Researcher: The target is a TlpA family protein disulfide reductase from Mucilaginibacter: MKHDDSAPDVIAVSPMTDEFLQKQAEEKASLDALINKPAPDFILTDLAGKKWKLNGLKGKTVVLNFWFTTCPACIQEMPELNELAKSYKNASVVFLALGRNDAKEIKRFLTVHPFNYTHLQNADAVGDLYKINSFPTSMVIDPQGVIRFVQIGGRNISQQIVAAINKIDNK

The starting minibinder is: DKDELAYFEAEAIADLLALINPILGDYYSRHNVISFEEFKEWFEENYDNFTDEQKEEYDKVLKEREEIKNR

A model of the two together, with the target as the first chain:
């Protein structure tokens, strides 16, 4: 019986917990290393078939959210993210949701769960390029195309995104 | 429908694992790496090792899942 397929002792799950903590620490270090570096370019398609190229958005602040439709942690923060996006009226900040799913799945999801970012589909390869392994992950890219903020989702994510946007606007 | 069942299964797995270990619950809420059938097989192979609370929550999940499937 393989170790990773074995049922762990539910009383003594510490070795399995240590592996997950190590993976999380490695992922956090990998994401932190992206801060203050150029964002890798990408081309993705929205739900209407329009192509979006990241480098075509230079001059704007770009907020990314990496997610997928069966991600409980992703769903939990969507009401907060909807209020965030609503609070920005001008075109100087662009909110993009990069979903792993295809357009059909995302459209079905949105009939039940409002998520009011601009939706790009089939984002697996871009997620790999950005080293995304935990979801959701939020990222803020400045008008010069430099990553200024990266955070695996959690409490107060909208306030953290606003703070990152404000730092960009002040400098 | 199938989307409703998929959402329920993902949340239920994460919630049940959180009763065992909050770190496992958090991990599975962020990753879709196990099917409900794989989770069910694992839980039932080890059923006698779980607490009464864990067993009760598992049994509730199975019942609700069947109700969703029959809609």
């Amino acid at each position: 019986m393989k170790h990773d397929d074995s049922a762990p002792d539910v009383i003594a799950v510490s070795p399995m917990t240590d592996e997950f903590l190590q993976k999380q620490a490695e992922e956090k270090a990998s994401l932190d290393a992206l801060i203050n570096k150029p964002a890798p370019d990408f081309i993705l398609t929205d739900l209407a078939g329009k192509k979006w190229k990241l480098n075509g958005l230079k001059g704007k602040t770009v907020v990314l959210n990496f997610w997928f439709t069966t991600c409980p942690a992703c769903i939990q923060e969507m009401p907060e993210l909807n209020e965030l996006a609503k609070s920005y009226k001008n075109a100087s900040v662009v909110f993009l949701a990069l979903g792993r799913n295809d357009a059909k799945e995302i459209k079905r999801f949105l009939t039940v769960h409002p998520f009011n970012y601009t939706h790009l589909q089939n984002a697996d390869a871009v997620g790999d390029l950005y080293k995304i392994n935990s979801f959701p992950t939020s990222m803020v890219i400045d008008p010069q195309g430099v990553i200024r903020f990266v955070q695996i989702g959690g409490r107060n994510i909208s306030q953290q995104i606003v703070a990152a946007i404000n730092k960009i606007d002040n400098k | 429908d199938k989307d409703e069942l998929a959402y329920f299964e993902a949340e239920a797995i994460a919630d049940l694992l959180a009763l065992i270990n909050p770190i496992l619950g958090d991990y599975y809420s962020r990753h879709n790496v196990i099917s409900f059938e794989e989770f069910k097989e694992w839980f039932e192979e080890n059923y006698d090792n779980f607490t009464d609370e864990q067993k009760e929550e598992y049994d509730k999940v199975l019942k609700e899942r069947e109700e969703i499937k029959n809609r």

How does it sit?

Modeller: Its first helix lies against target Thr69, Thr70, Pro72 and Arg108. Its second covers target Phe20 and reaches the loop around Phe135. All structures and outcomes here are model predictions, and experiments might disagree. The best design so far serves as the reference.

Researcher: Binder Ala6 and Asp26 graze target Thr70 and Gln24, respectively. Is p.Ala6Thr/p.Asp26Ser predicted to bind more poorly, as my colleague thinks?

Modeller: Yes. The mutant has no reliable placement, and such faint original contacts do not explain why.

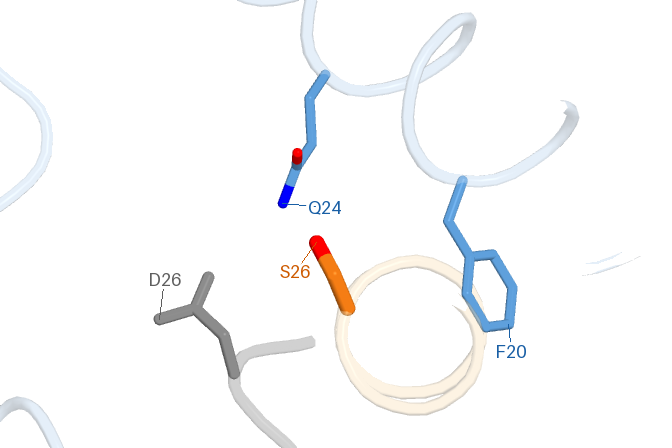
Binder p.Asp26Ser, overlaid on the reference pose near target Phe20 and Gln24, with the old side chain gray, the new orange and target residues blue. Here and below, any dashes link polar atoms that lie close in one sampled model; the text follows the consensus of the predictions, so the two can differ.

Researcher: Binder Asn21 hydrogen-bonds to target Thr17, while Arg30 rests against target Ala73, Phe135 and Ile152 and bonds to the backbone of Phe135 and Gly153. Would p.Asn21His/p.Arg30Asn improve the design?

Modeller: Probably not; it looks worse, with no settled pose. Asparagine may be too short to replace arginine, though His21 could also contribute.

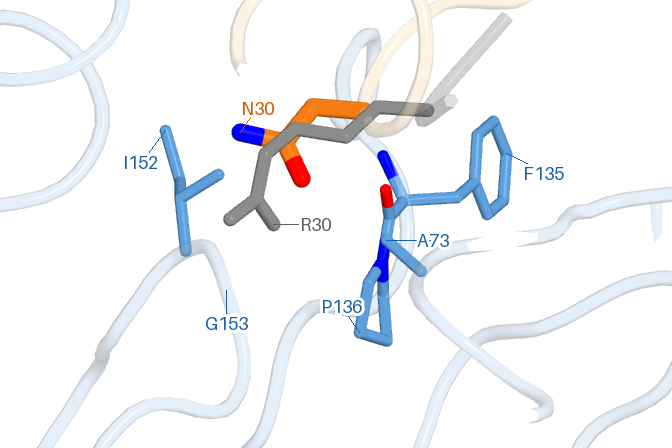
Binder p.Arg30Asn with target Ala73, Phe135, Ile152 and Gly153.

Researcher: Binder Leu24 touches target Phe20, and Ser29 shares a backbone hydrogen bond with target Ala73. Is the prediction for p.Leu24Ile/p.Ser29Phe better, worse or tied?

Modeller: Worse. Its position is uncertain. A bulky ring might crowd that close backbone approach, or isoleucine's branching might suit the helix less.

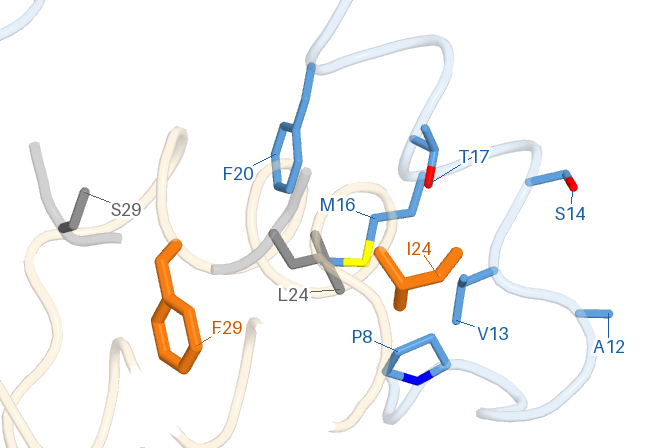
Binder p.Leu24Ile/p.Ser29Phe, overlaid on the reference pose near target Met16, Thr17 and Phe20.

Researcher: Binder Asn21 bonds to target Thr17, His31 bonds to target Asn133 and Ser134, and Tyr47 has no lasting contact. Does p.Asn21Asp/p.His31Tyr/p.Tyr47Ser leave predicted binding intact?

Modeller: No, it impairs it, and no clear arrangement emerges. Tyrosine may not reproduce histidine's hydrogen bonds, but the mutations cannot be separated.

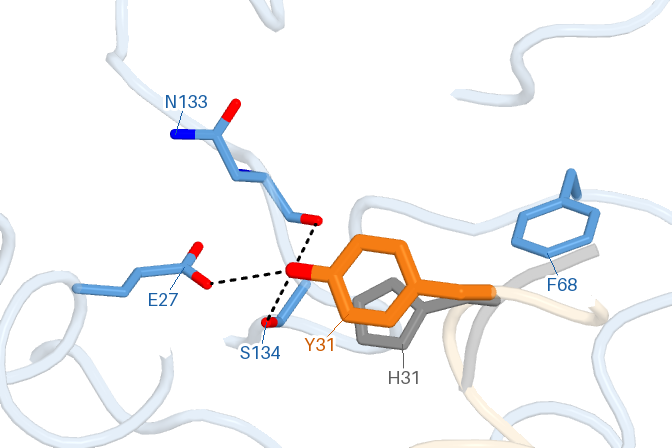
Binder p.His31Tyr with target Asn133 and Ser134.

Researcher: Binder Ile20 brushes target Val13, and Arg30 grips the backbone at target Phe135 and Gly153. Does p.Ile20Arg/p.Arg30Glu gain or lose predicted affinity?

Modeller: It loses affinity and docks ambiguously. Glutamate cannot donate side-chain hydrogen bonds to backbone carbonyls as arginine can, which is one possible cause.

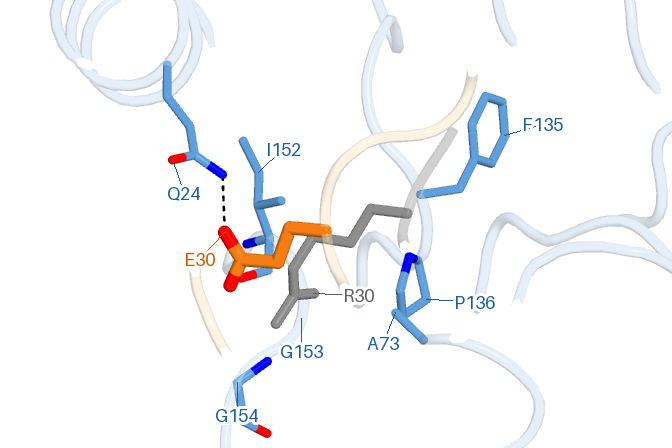
Binder p.Arg30Glu with target Phe135, Ile152 and Gly153.

Researcher: Binder Asp3 forms a salt bridge with target Arg108, and Glu11 skims target Pro72. My colleague expects weaker binding from p.Asp3Phe/p.Glu11Met. Do the predictions agree?

Modeller: No, predicted binding is stronger, making this the reference. Phe3 lies against target Glu105 and Arg108, and Met11 against Pro72. The binder shifts: Asp1 takes over the salt bridge, Ala14 reaches Pro72, and Tyr7 trades target Thr69, Thr70 and Phe109 for Ile75. Added nonpolar contact plausibly helps, through either mutation or both.

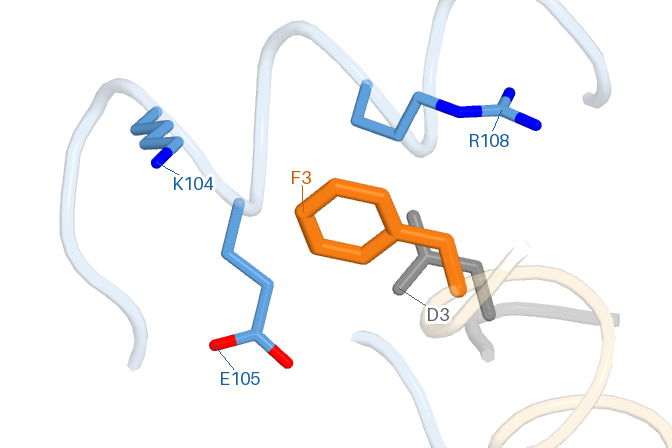
Binder p.Asp3Phe with target Glu105 and Arg108.

Researcher: Binder Ala6 is just within reach of target Thr70, while Ser29 now touches Pro72 and keeps its Ala73 bond. Would p.Ala6Gly/p.Ser29Ala be an improvement?

Modeller: Probably not; it looks worse, without a dependable pose. Glycine may loosen the helix, or serine's hydroxyl may matter.

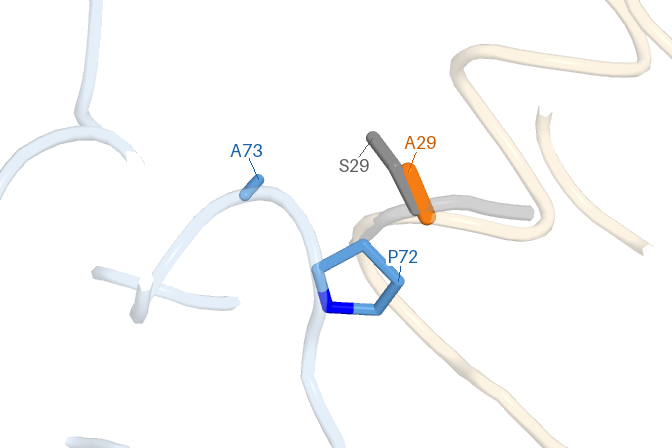
Binder p.Ser29Ala with target Pro72 and Ala73.

Researcher: Binder Phe3 meets target Glu105 and Arg108, Ala14 meets Pro72, and Ile20 has no steady partner. Is p.Phe3Leu/p.Ala14Ile/p.Ile20Leu predicted to be better, worse or tied?

Modeller: Much worse, and the complex is poorly defined. Leucine lacks a flat face to lay against arginine, and Ile14 may crowd the proline.

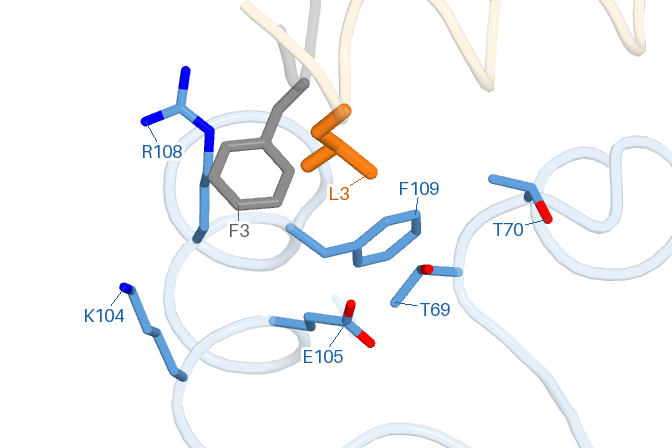
Binder p.Phe3Leu with target Glu105, Arg108 and Phe109.

Researcher: Binder Arg30 bonds to target Phe135 and Gly153, and His31 to Asn133 and Ser134. Does modelled binding survive p.Arg30Lys/p.His31Asn?

Modeller: No, it suffers badly, leaving no credible pose. Lysine keeps the charge, but arginine's branched hydrogen-bonding tip or histidine's ring may be needed.

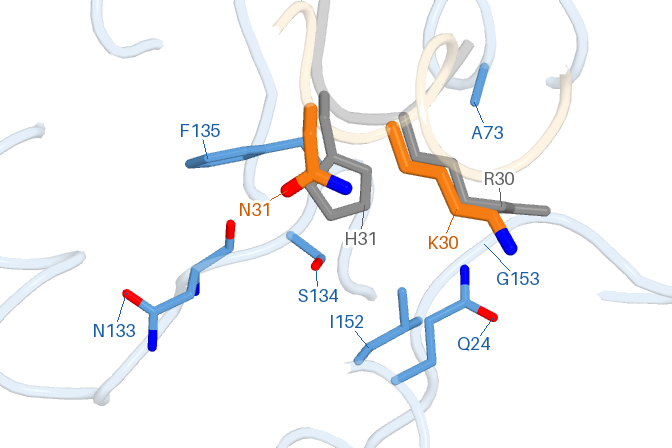
Binder p.Arg30Lys/p.His31Asn with target Asn133, Ser134, Phe135 and Gly153.

Researcher: Binder Tyr7 contacts target Ile75 and His113, Ser29 adjoins Pro72 and Ala73, and Glu45 has no regular contact. Does predicted affinity rise or fall with p.Tyr7Asp/p.Ser29Asp/p.Glu45Lys?

Modeller: It falls sharply, and the placement is unresolved. Burying either new aspartate's charge could be costly.

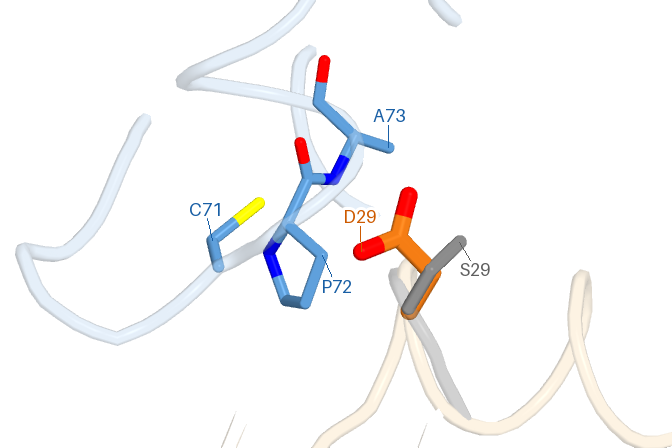
Binder p.Ser29Asp, overlaid on the reference pose near target Cys71, Pro72 and Ala73.

Researcher: Binder Tyr7 leans on target Ile75 and His113, while Tyr28 and Val33 currently lack steady contacts. Is my colleague right to expect poorer binding from p.Tyr7Gln/p.Tyr28Leu/p.Val33Ala?

Modeller: No, it is predicted to bind more strongly and becomes the reference. Gln7 hydrogen-bonds to target His113 and the Thr69 backbone, while Leu28 and Ala33 stay uninvolved. As the pose shifts, binder Tyr27 reaches target Lys23 and Gln24, and Arg30 regains a bond to Phe135. Binder Ser29, His31 and Asn32 lose their bonds to target Ala73, Ser134 and Thr70, respectively. Glutamine's neutral amide seems suited to its polar partners, although its contribution is not isolated.

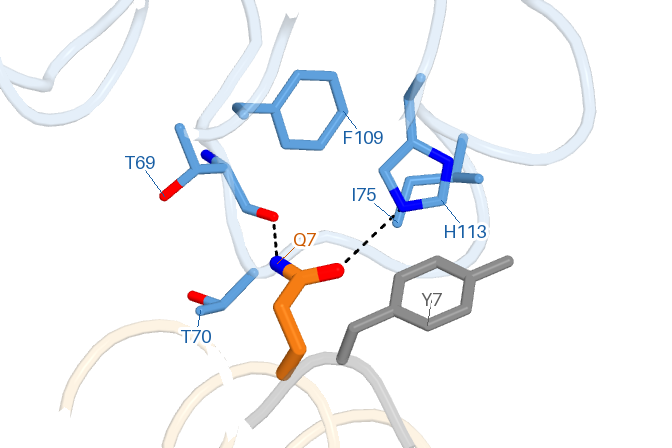
Binder p.Tyr7Gln with target Thr69, Ile75 and His113.

Researcher: Binder Ile23 touches target Thr17 and Leu21, Asp26 grazes target Gln24, and Tyr27 covers target Phe20, Lys23 and Gln24. Would p.Ile23Leu/p.Asp26Thr/p.Tyr27Phe help?

Modeller: Probably not; it looks far worse, with no trustworthy pose. This target helix may be sensitive to side-chain shape or to losing tyrosine's hydroxyl.

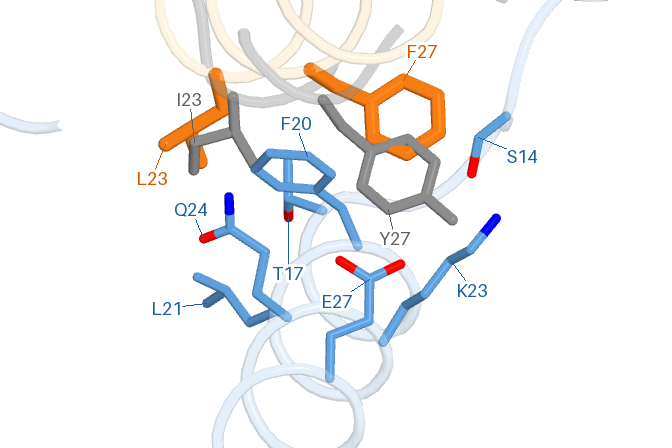
Binder p.Ile23Leu/p.Tyr27Phe with target Thr17, Phe20, Leu21, Lys23 and Gln24.

Researcher: Binder Phe3 now rests on target Arg108, Phe109 and Val112, Gln7 bonds to Thr69 and His113, and Met11 touches Pro72. How would you label the prediction for p.Phe3Leu/p.Gln7Tyr/p.Met11Gln: better, worse or tied?

Modeller: Far worse, with docking left uncertain. Earlier references accommodate Tyr7, so lost packing at 3 or 11 may share the blame with the missing glutamine bonds.

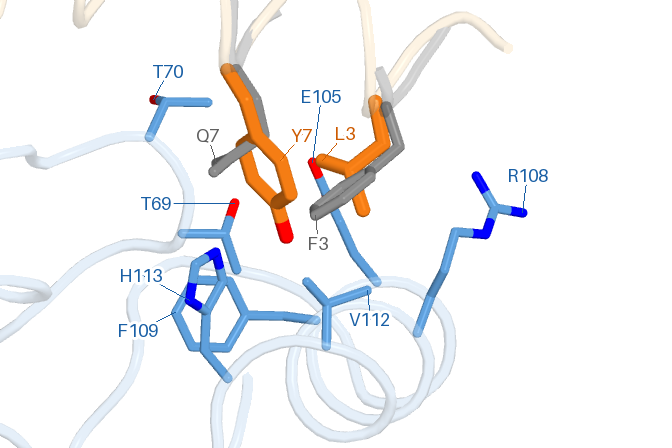
Binder p.Phe3Leu/p.Gln7Tyr with target Thr69, Arg108, Phe109 and His113.

Researcher: Binder Ala6 and Asp26 still only brush target Thr70 and Gln24. Does p.Ala6Thr/p.Asp26His preserve predicted binding?

Modeller: No, it greatly impairs it, and no firm pose appears. Contacts offer little explanation. Both mutants containing Thr6 also lose Asp26, so either could be responsible.

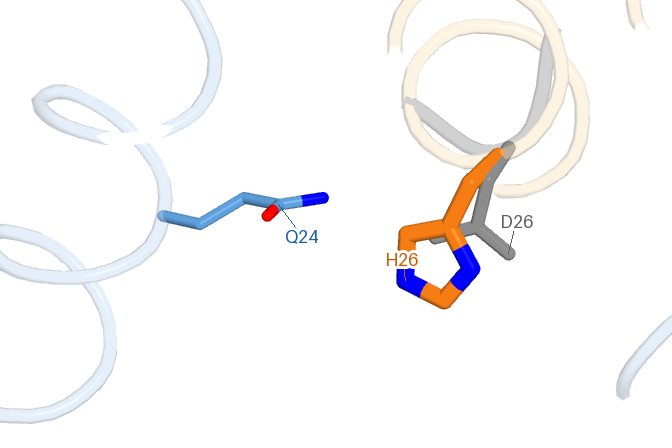
Binder p.Asp26His with target Gln24.

Researcher: Binder Leu24 sits against target Phe20, and Ile34 makes no consistent contact. Does p.Leu24Met/p.Ile34Met gain or lose predicted affinity?

Modeller: It gains affinity and becomes the reference. Met24 touches target Met16 as well as Phe20, Met34 has no steady partner, and binder Tyr27 stops packing against target Gln24. Methionine's flexible reach may cover this nonpolar patch better, though an indirect effect from Met34 remains possible.

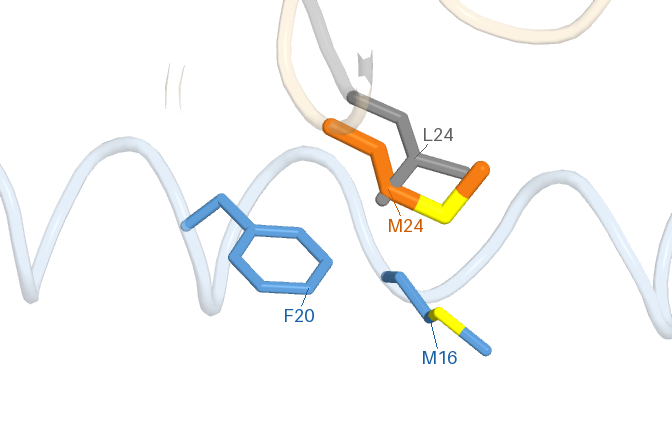
Binder p.Leu24Met with target Met16 and Phe20.

Researcher: Which design is best overall?

Modeller: That last mutant, which has a confident modelled interface and is predicted to be far better than the start. It carries p.Asp3Phe/p.Tyr7Gln/p.Glu11Met/p.Leu24Met/p.Tyr28Leu/p.Val33Ala/p.Ile34Met: DKFELAQFEAMAIADLLALINPIMGDYLSRHNAMSFEEFKEWFEENYDNFTDEQKEEYDKVLKEREEIKNR

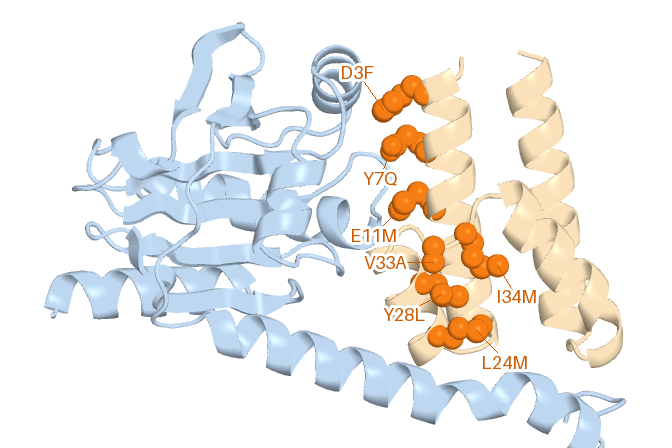
The final complex, with the target pale blue, the binder pale orange and side chains differing from the start as orange spheres.

Researcher: What does this target want from a binder?

Modeller: At the binder's N-terminal end, the predictions favor acidic Asp1 for target Arg108, aromatic Phe3 against Arg108 and Phe109, and a neutral amide at 7 for Thr69 and His113. Target Pro72 appears to suit nonpolar Met11 with small Ala14 and Ser29.

Around target Phe20, they favor the hydrophobic surfaces of binder Ile23, Met24 and Tyr27, with Tyr27 also bonding to target Glu27 and Asp26 to target Gln24. They also favor keeping binder Asn21 for target Thr17, Arg30 for the Phe135 and Gly153 backbone, and His31 beside Asn133 and Ser134.

Every mutant replacing binder Ala6, Asp26, Ser29, Arg30 or His31 fares worse, as do both with Leu3. Because the mutations always come in combination, these are changes to avoid provisionally, even when they look conservative.